The target is a TnsA endonuclease N-terminal domain-containing protein from Cohnella.

Target sequence: MRKPVRKIRPSRGMHYRSKIPRSKNLKIVHTESLLERDFVRLSNYDRTVKAIYFQCVSLKYNFKGKSHKYFPDFLLLLHNGKYLLVEVKLKKFKDTDENKAKYKAGEAHCKKEGWTYLVVTEDEIRPGFLQSNLKLLLRAKVHKETPIITEYILAAMSLFHEIQIKDLMDKCNIVTPSLFMINLYKLIYSGRIFTDLIGSRLTIDSILSIRNDQDVS

Starting binder: MTELELIRIALMRHFKKNPDLSEEEIIEVMEEVFGEAKEVHGENDKKFNRALEKLFKEVLKEVRRERRRRR

Here is the predicted structure of the unmutated complex.
């Protein structure tokens, strides 16, 4: 089992795909790399995910009479102890004959290991405004967390079932708007304050609550 | 609820969650809050600043009382 890694290392996956002439596949490889980056961003945000392993499982599959090696893009360890073997794929190429052969190998391996095999596309990785909102929240990461300020925000938040960001900011008037927003973004990213990151862009009009209703569905 | 009541709640919750903070560290947290409040309200809001200083003294007194109850 490999160490938890939050970095993407493009060279290993690219080696196996480089058997195809570069000019024919370069745009497709680049686009899938961006989708994989977005999957890592989503997985880092996902509080059920304990660890992300990059291309740590080698599988064989047969296609057009030849044996090939296949490294599924990710292996996720969940906090509940389960493993997910994940292939990231552009939706329009999900069901090609070669990819179906890869999926068959992945599913067989996961059945043997007691893991779950998943193929994920843009639909799961890029719903609505999720990726743009996550990028915005991550801008607060470069700033040091101020625990007393997060407690202050949480104390104010506890007065309300729901409240817009702008109105919570007015309630938290001991701190500047800049310091308020930095610490609020950290609370949203950690899941201590909930807001809909999919349905709309995160703005001062966004509605906050303490409840995490995402687990209900 | 007043902004001072929110600050009191936040301070008491923070110190309850961090029972190993030294008294020096507790004072540093309260001074950080005071510095932020001065930036927003300015030094000319003497009524607010005096109320905040009084609140800090009350919080410190309560934390000392709670720590004595724990042995």
């Amino acid at each position: 089992m490999r160490k938890p890694v939050r970095k993407i290392r493009p060279s290993r996956g690219m080696h196996y795909r480089s058997k195809i002439p570069r000019s024919k596949n370069l745009k497709i490889v680049h686009t899938e790399s961006l989708l994989e980056r977005d999957f890592v961003r989503l997985s880092n945000y996902d509080r059920t995910v304990k660890a992300i392993y990059f291309q740590c499982v080698s599988l064989k599959y047969n296609f057009k009479g030849k044996s090939h090696k296949y490294f599924p893009d990710f292996l996720l360890l969940l906090h509940n102890g389960k493993y997910l073997l994940v292939e990231v794929k552009l939706k329009k190429f999900k069901d090609t004959d070669e990819n179906k052969a890869k999926y068959k190998a992945g599913e067989a391996h996961c059945k043997k290991e007691g893991w779950t095999y998943l193929v994920v596309t843009e639909d799961e990785i890029r719903p609505g405004f999720l990726q743009s909102n996550l990028k915005l929240l991550l801008r607060a990461k470069v700033h040091k967390e101020t625990p007393i300020i997060t407690e202050y925000i949480l104390a104010a938040m506890s007065l309300f079932h729901e409240i817009q960001i702008k109105d919570l900011m007015d309630k938290c008037n001991i701190v500047t708007p800049s310091l308020f927003m930095i610490n609020l973004y950290k609370l949203i990213y950690s899941g201590r304050i909930f807001t809909d990151l999919i349905g709309s862009r995160l703005t001062i009009d966004s509605i906050l609550s303490i409840r995490n209703d995402q687990d209900v569905s | 609820m007043t902004e001072l009541e929110l600050i009191r709640i936040a301070l008491m919750r923070h110190f309850k969650k961090n029972p190993d903070l030294s008294e020096e560290e507790i004072i540093e947290v309260m001074e950080e809050v005071f510095g932020e409040a001065k930036e927003v309200h300015g030094e000319n809001d003497k009524k607010f600043n005096r109320a905040l200083e009084k609140l800090f003294k009350e919080v410190l007194k309560e934390v000392r009382r709670e720590r004595r109850r724990r042995r």

All structures and effects on binding here are computed predictions, presumably reasonable but never measured.

The first mutant combines A37F and V40M in the binder's second helix, and for this binder the pair is predicted to hinder binding severely. Originally A37 rests against target I174, and V40 lies along the target loop at I174, V175 and T176. The mutant has no reliable placement on the target. Crowding at the loop is plausible, but either edit could be responsible. The starting design stays as the reference, the best so far and the base for further edits.

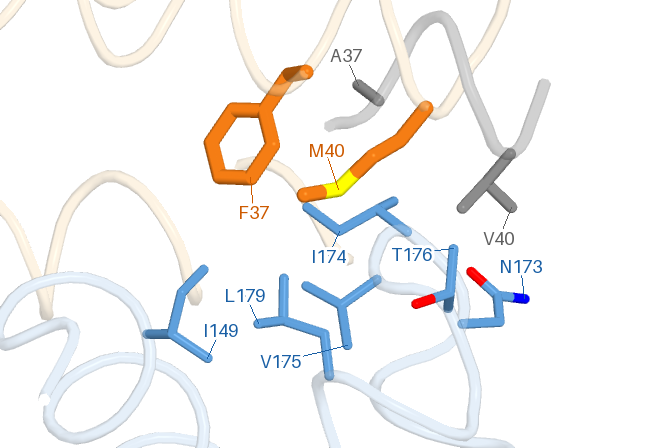
V40M and A37F beside target I174, V175 and T176, with old side chains gray, new ones orange and target residues blue. Each close-up shows one of several predicted models, with close polar atoms joined by dashes; only those that persist from model to model count as bonds in the text.

For E3Q with L6W, predicted binding to the target is much lower. In the first helix, binder E3 hydrogen-bonds to target N173, while L6 nestles among target Y152, A155, A156 and L159. With both edited, the binding mode becomes uncertain. Tryptophan may be too bulky for the leucine's spot.

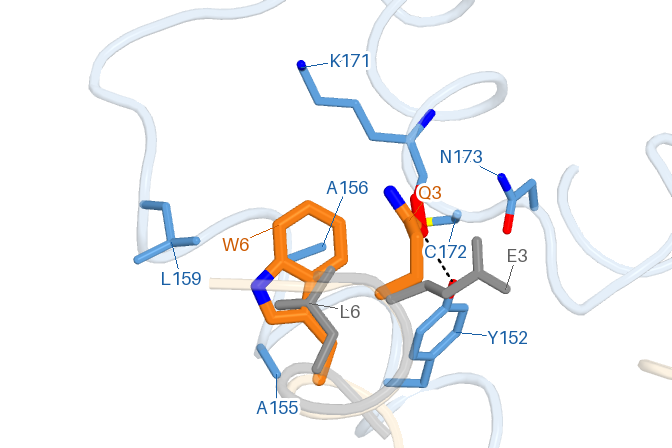
L6W and E3Q near target Y152, A155, A156, L159 and N173.

The expected effect of E3K with L6Q on binding is strongly negative. No dependable arrangement replaces the original contacts at these positions. Glutamine would put a polar amide on a largely hydrophobic patch, a likely cost, though it cannot be separated from the charge reversal at position 3.

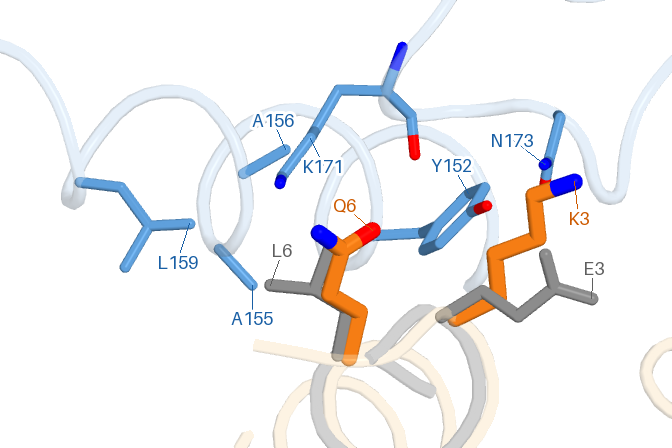
L6Q and E3K laid onto the earlier pose, near target Y152, A155, A156 and N173.

For this binder, E3D with H14L is predicted to help binding. The shorter D3 keeps the hydrogen bond to target N173 but loses the snug contact. L14 retains the histidine's contacts with target P147 and I148 and also reaches E151. Elsewhere, the backbone of binder M1 gains a hydrogen bond to target K171, and binder K17 stops leaning on E151. Leucine plausibly suits the nonpolar proline and isoleucine better, though neither edit is isolated. Both enter the reference.

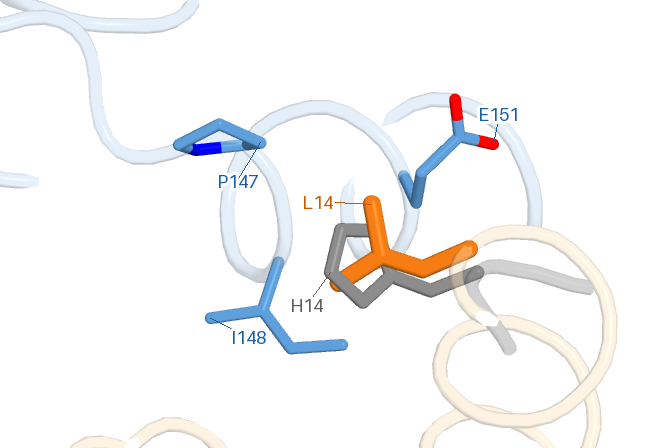
H14L beside target P147, I148 and E151.

For L21I with V40I, modelled binding is lower. Binder position 21 sits in a loop and makes no lasting target contact either way. I40 touches target I174, V175 and T176 just as valine does, while binder L14 loses target E151. These small differences don't clearly explain the drop.

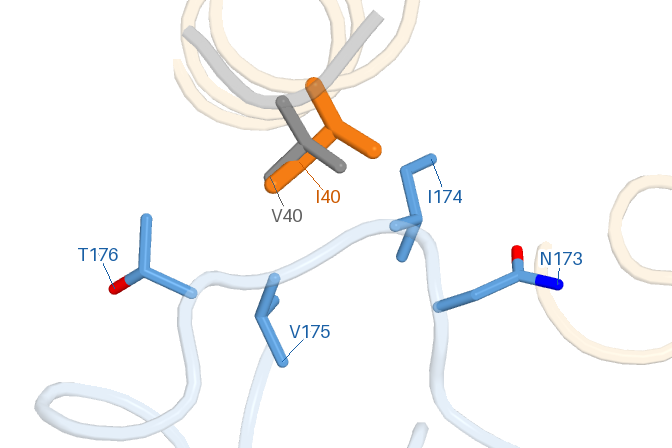
V40I against target N173, I174, V175 and T176.

The computed effect of D3Q with E32M on binding is positive. Where D3 bonds to target N173, Q3 lies against it and hydrogen-bonds to target Y152 and the backbone of K171. In the second helix, E32 only grazes target T146 and I148, whereas M32 settles onto both and onto I149. The amide's reach and ability to donate hydrogen bonds may help, as may methionine's nonpolar surface. Both edits are carried forward.

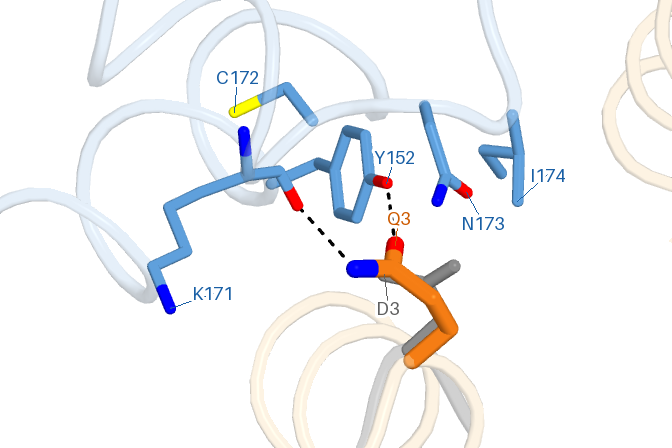
D3Q among target Y152, K171 and N173.

For this binder, I7F with L11K is expected to hinder binding greatly. Binder I7 normally contacts target Y152 and I174, and L11 covers target I148, but the mutant cannot be placed with confidence. A crowded ring or a charge against isoleucine could each disrupt this hydrophobic face.

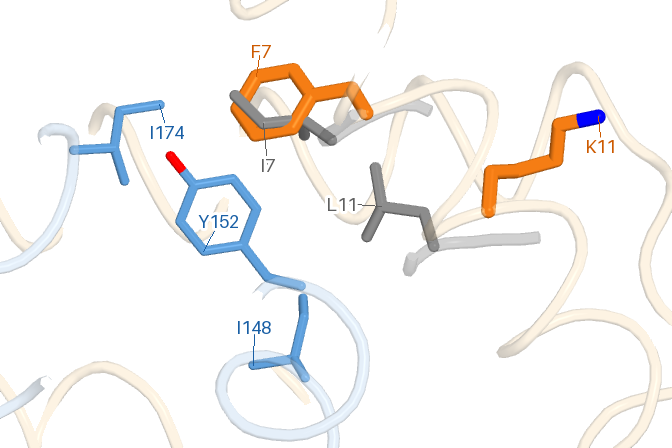
I7F and L11K near target I148, Y152 and I174.

For L6S with F48W, predicted binding is far lower. S6 still meets target Y152, A155 and A156, while position 48, in the third helix, trades a glancing contact with target I174 for one with N173. Binder I7 gains target I148, and binder H41 bonds to the N173 backbone. My guess is that small, polar serine buries much less hydrophobic surface despite having the same neighbours, but W48 may contribute.

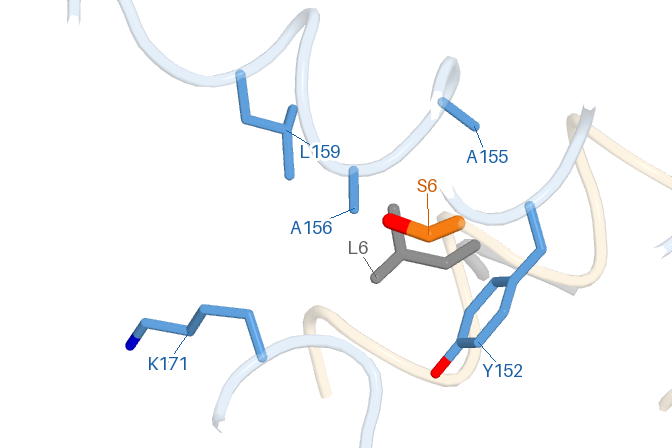
L6S facing target Y152, A155 and A156.

The modelled effect of Q3Y with L14M on binding is strongly negative. The edits replace the amide bonded to target Y152 and K171 and the leucine on target P147 and I148. No trustworthy complex emerges, so there are no new contacts to show which matters more.

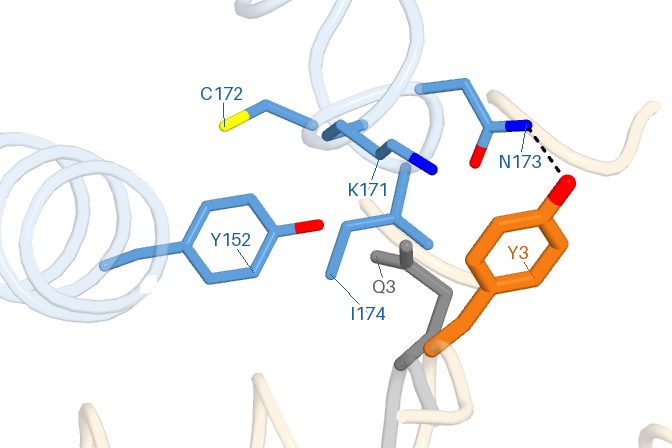
Q3Y near target Y152, K171 and N173.

For this binder, A10L with L11V is predicted to hinder binding sharply. Binder A10 sits against target E151 and Y152, with L11 on target I148, and the mutant's docking is uncertain. Alanine may allow a close approach between helices that leucine blocks, although shortening residue 11 could also hurt.

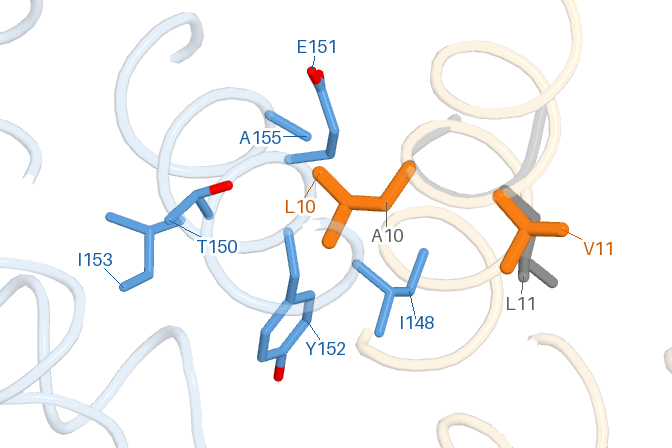
A10L and L11V laid onto the earlier pose, beside target I148, E151 and Y152.

For I7V, computed binding is steady. The smaller valine keeps the contacts with target Y152 and I174, and binder H41 picks up a hydrogen bond to the target's N173 backbone. Isoleucine's extra carbon seems dispensable, but the reference keeps I7.

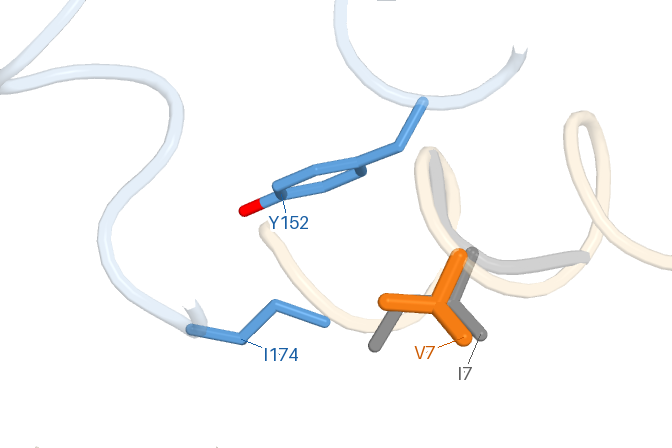
I7V beside target Y152 and I174.

The predicted effect of L11Y on binding is neutral. Tyrosine takes over the contact with target I148. Binder Q3 gains target I174, I7 gains I148, and binder E36 bonds to the target's T176 backbone, while binder M32 loses I148 and V40 loses I174. The gains and losses may cancel, and L11 stays.

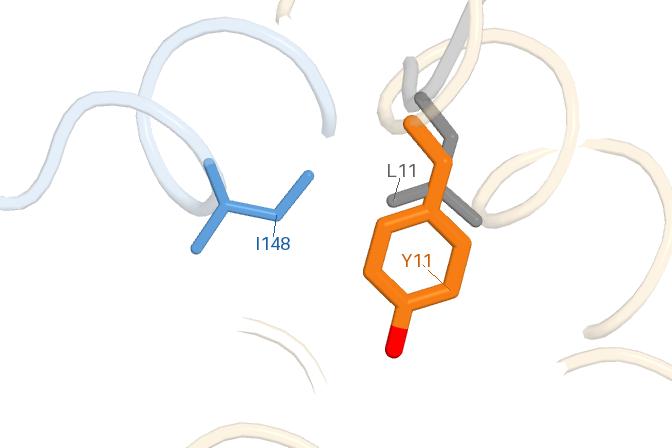
L11Y beside target I148.

For this binder, Q3R with A37Y is expected to hinder binding badly. R3 still touches target N173 but lacks glutamine's hydrogen bonds, and binder I7 loses target Y152. Y37 presses against target I174, which alanine only skims in the reference, and their backbones hydrogen-bond. Binder K17 also gains packing with target E151, and H41 a bond to the N173 backbone. The losses around Y152 may outweigh all this, or the large ring may strain the fit.

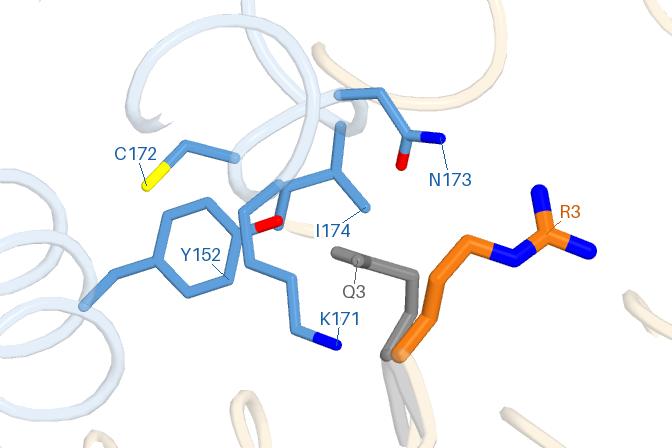
Q3R near target Y152, K171 and N173.

For Q3F alone, predicted binding is lower. The ring merely brushes target Y152, K171, N173 and I174, and cannot make glutamine's hydrogen bonds. As a single edit, this is the cleanest sign that position 3 benefits from polar contacts.

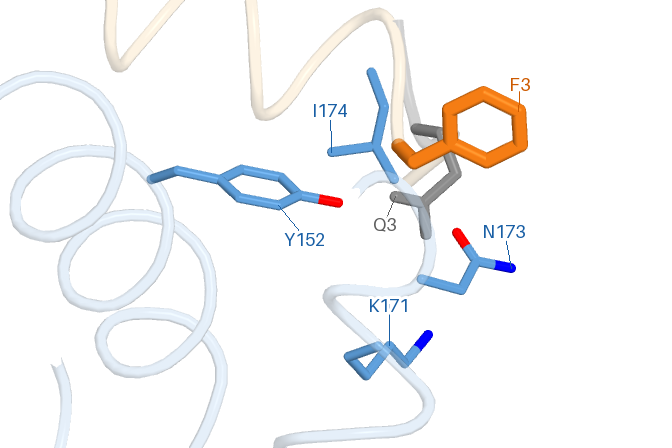
Q3F, with the old binder laid onto the new pose, near target Y152, K171, N173 and I174.

The modelled effect of E36Y on binding is positive. In the second helix, E36 contacts only target L179, whereas Y36 spreads across T146, I149, V175 and L179. Binder M32 gives up its close contacts with target T146 and I148. An aromatic ring probably covers this mostly nonpolar patch better than a carboxylate does, and Y36 joins the reference.

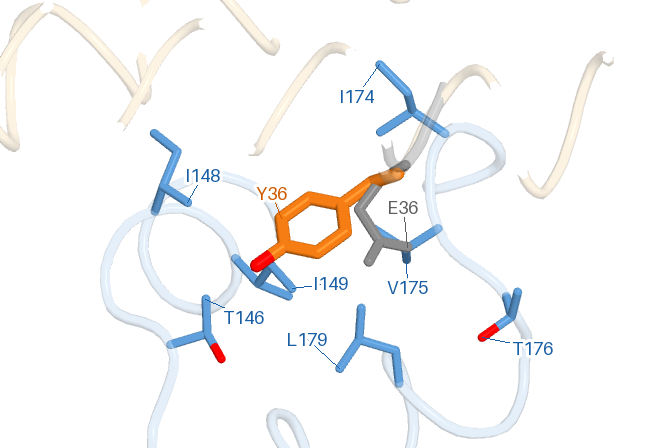
E36Y among target T146, I149, V175 and L179.

For this binder, M32L with Y36L is predicted to be binding-neutral. Position 32 is now marginal with either side chain, and L36 keeps only target I149 of the tyrosine's partners. Binder K17 settles against target E151 and is no longer near the like-charged target R192, which may compensate. The reference is unchanged.

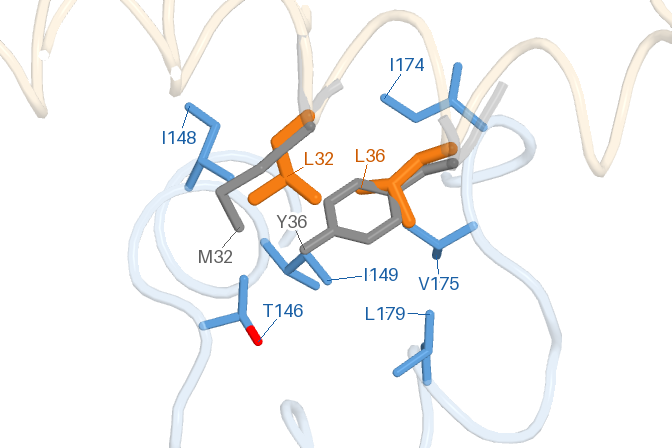
Y36L and M32L near target T146, I148, I149 and L179.

For K17Y, expected binding is steady. Binder K17 forms a salt bridge with target E151 but sits near the positive target R192, while Y17 makes no persistent contact. Losing an attraction and a repulsion together may come out even, and K17 stays.

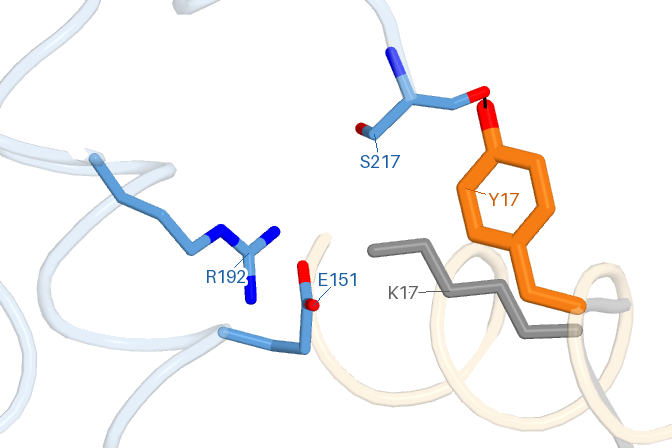
K17Y with target E151, R192 and S217.

The computed effect of K46P on binding is neutral. Neither residue at this third-helix position engages the target consistently, which fits the result even though proline often disturbs helices. The reference keeps K46.

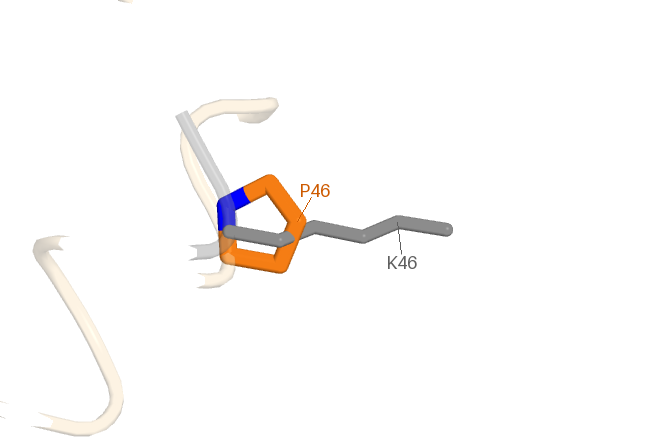
K46P, with no target residue close enough to be drawn.

The best design overall is therefore the reference established by E36Y. Relative to the start it carries E3Q, H14L, E32M and E36Y, and it is predicted to bind far better, with a confidently modelled interface.

Final binder: MTQLELIRIALMRLFKKNPDLSEEEIIEVMEMVFGYAKEVHGENDKKFNRALEKLFKEVLKEVRRERRRRR

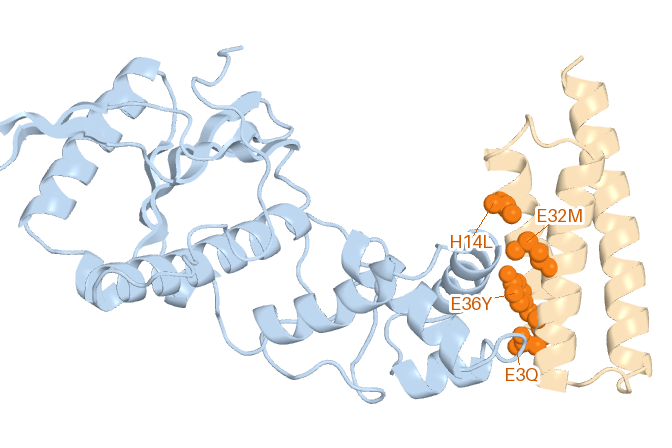
The whole final complex, with the target pale blue, the binder pale orange and side chains that differ from the start as orange spheres.

For this target, the predictions favor a mostly hydrophobic face built from two helices. On the binder's first helix, L6, I7, I9, A10, L11 and L14 follow the target surface from P147 to A156. Leucine is the preferred residue among those tried at 6 and 14, and position 10 probably needs to stay small, though that evidence comes from paired edits. Position 7 accepts isoleucine or valine, and 11 accepts leucine or tyrosine. At the edge of this face, position 3 does best as glutamine, hydrogen-bonded to target Y152 and the K171 backbone.

On the second helix, binder V29 and V33 cover target I148, while A37, E39 and V40 meet the target loop from I174 to T176. Position 36 favors a hydrophobic side chain reaching target I149: tyrosine, or leucine when paired with L32. The salt bridge from binder K17 appears optional.

The predictions argue against phenylalanine at 3 and, less cleanly because the edits come in pairs, against tyrosine or a positive charge there, polar or very bulky residues at 6, lysine at 11, and larger side chains at 7, 10, 37 and 40.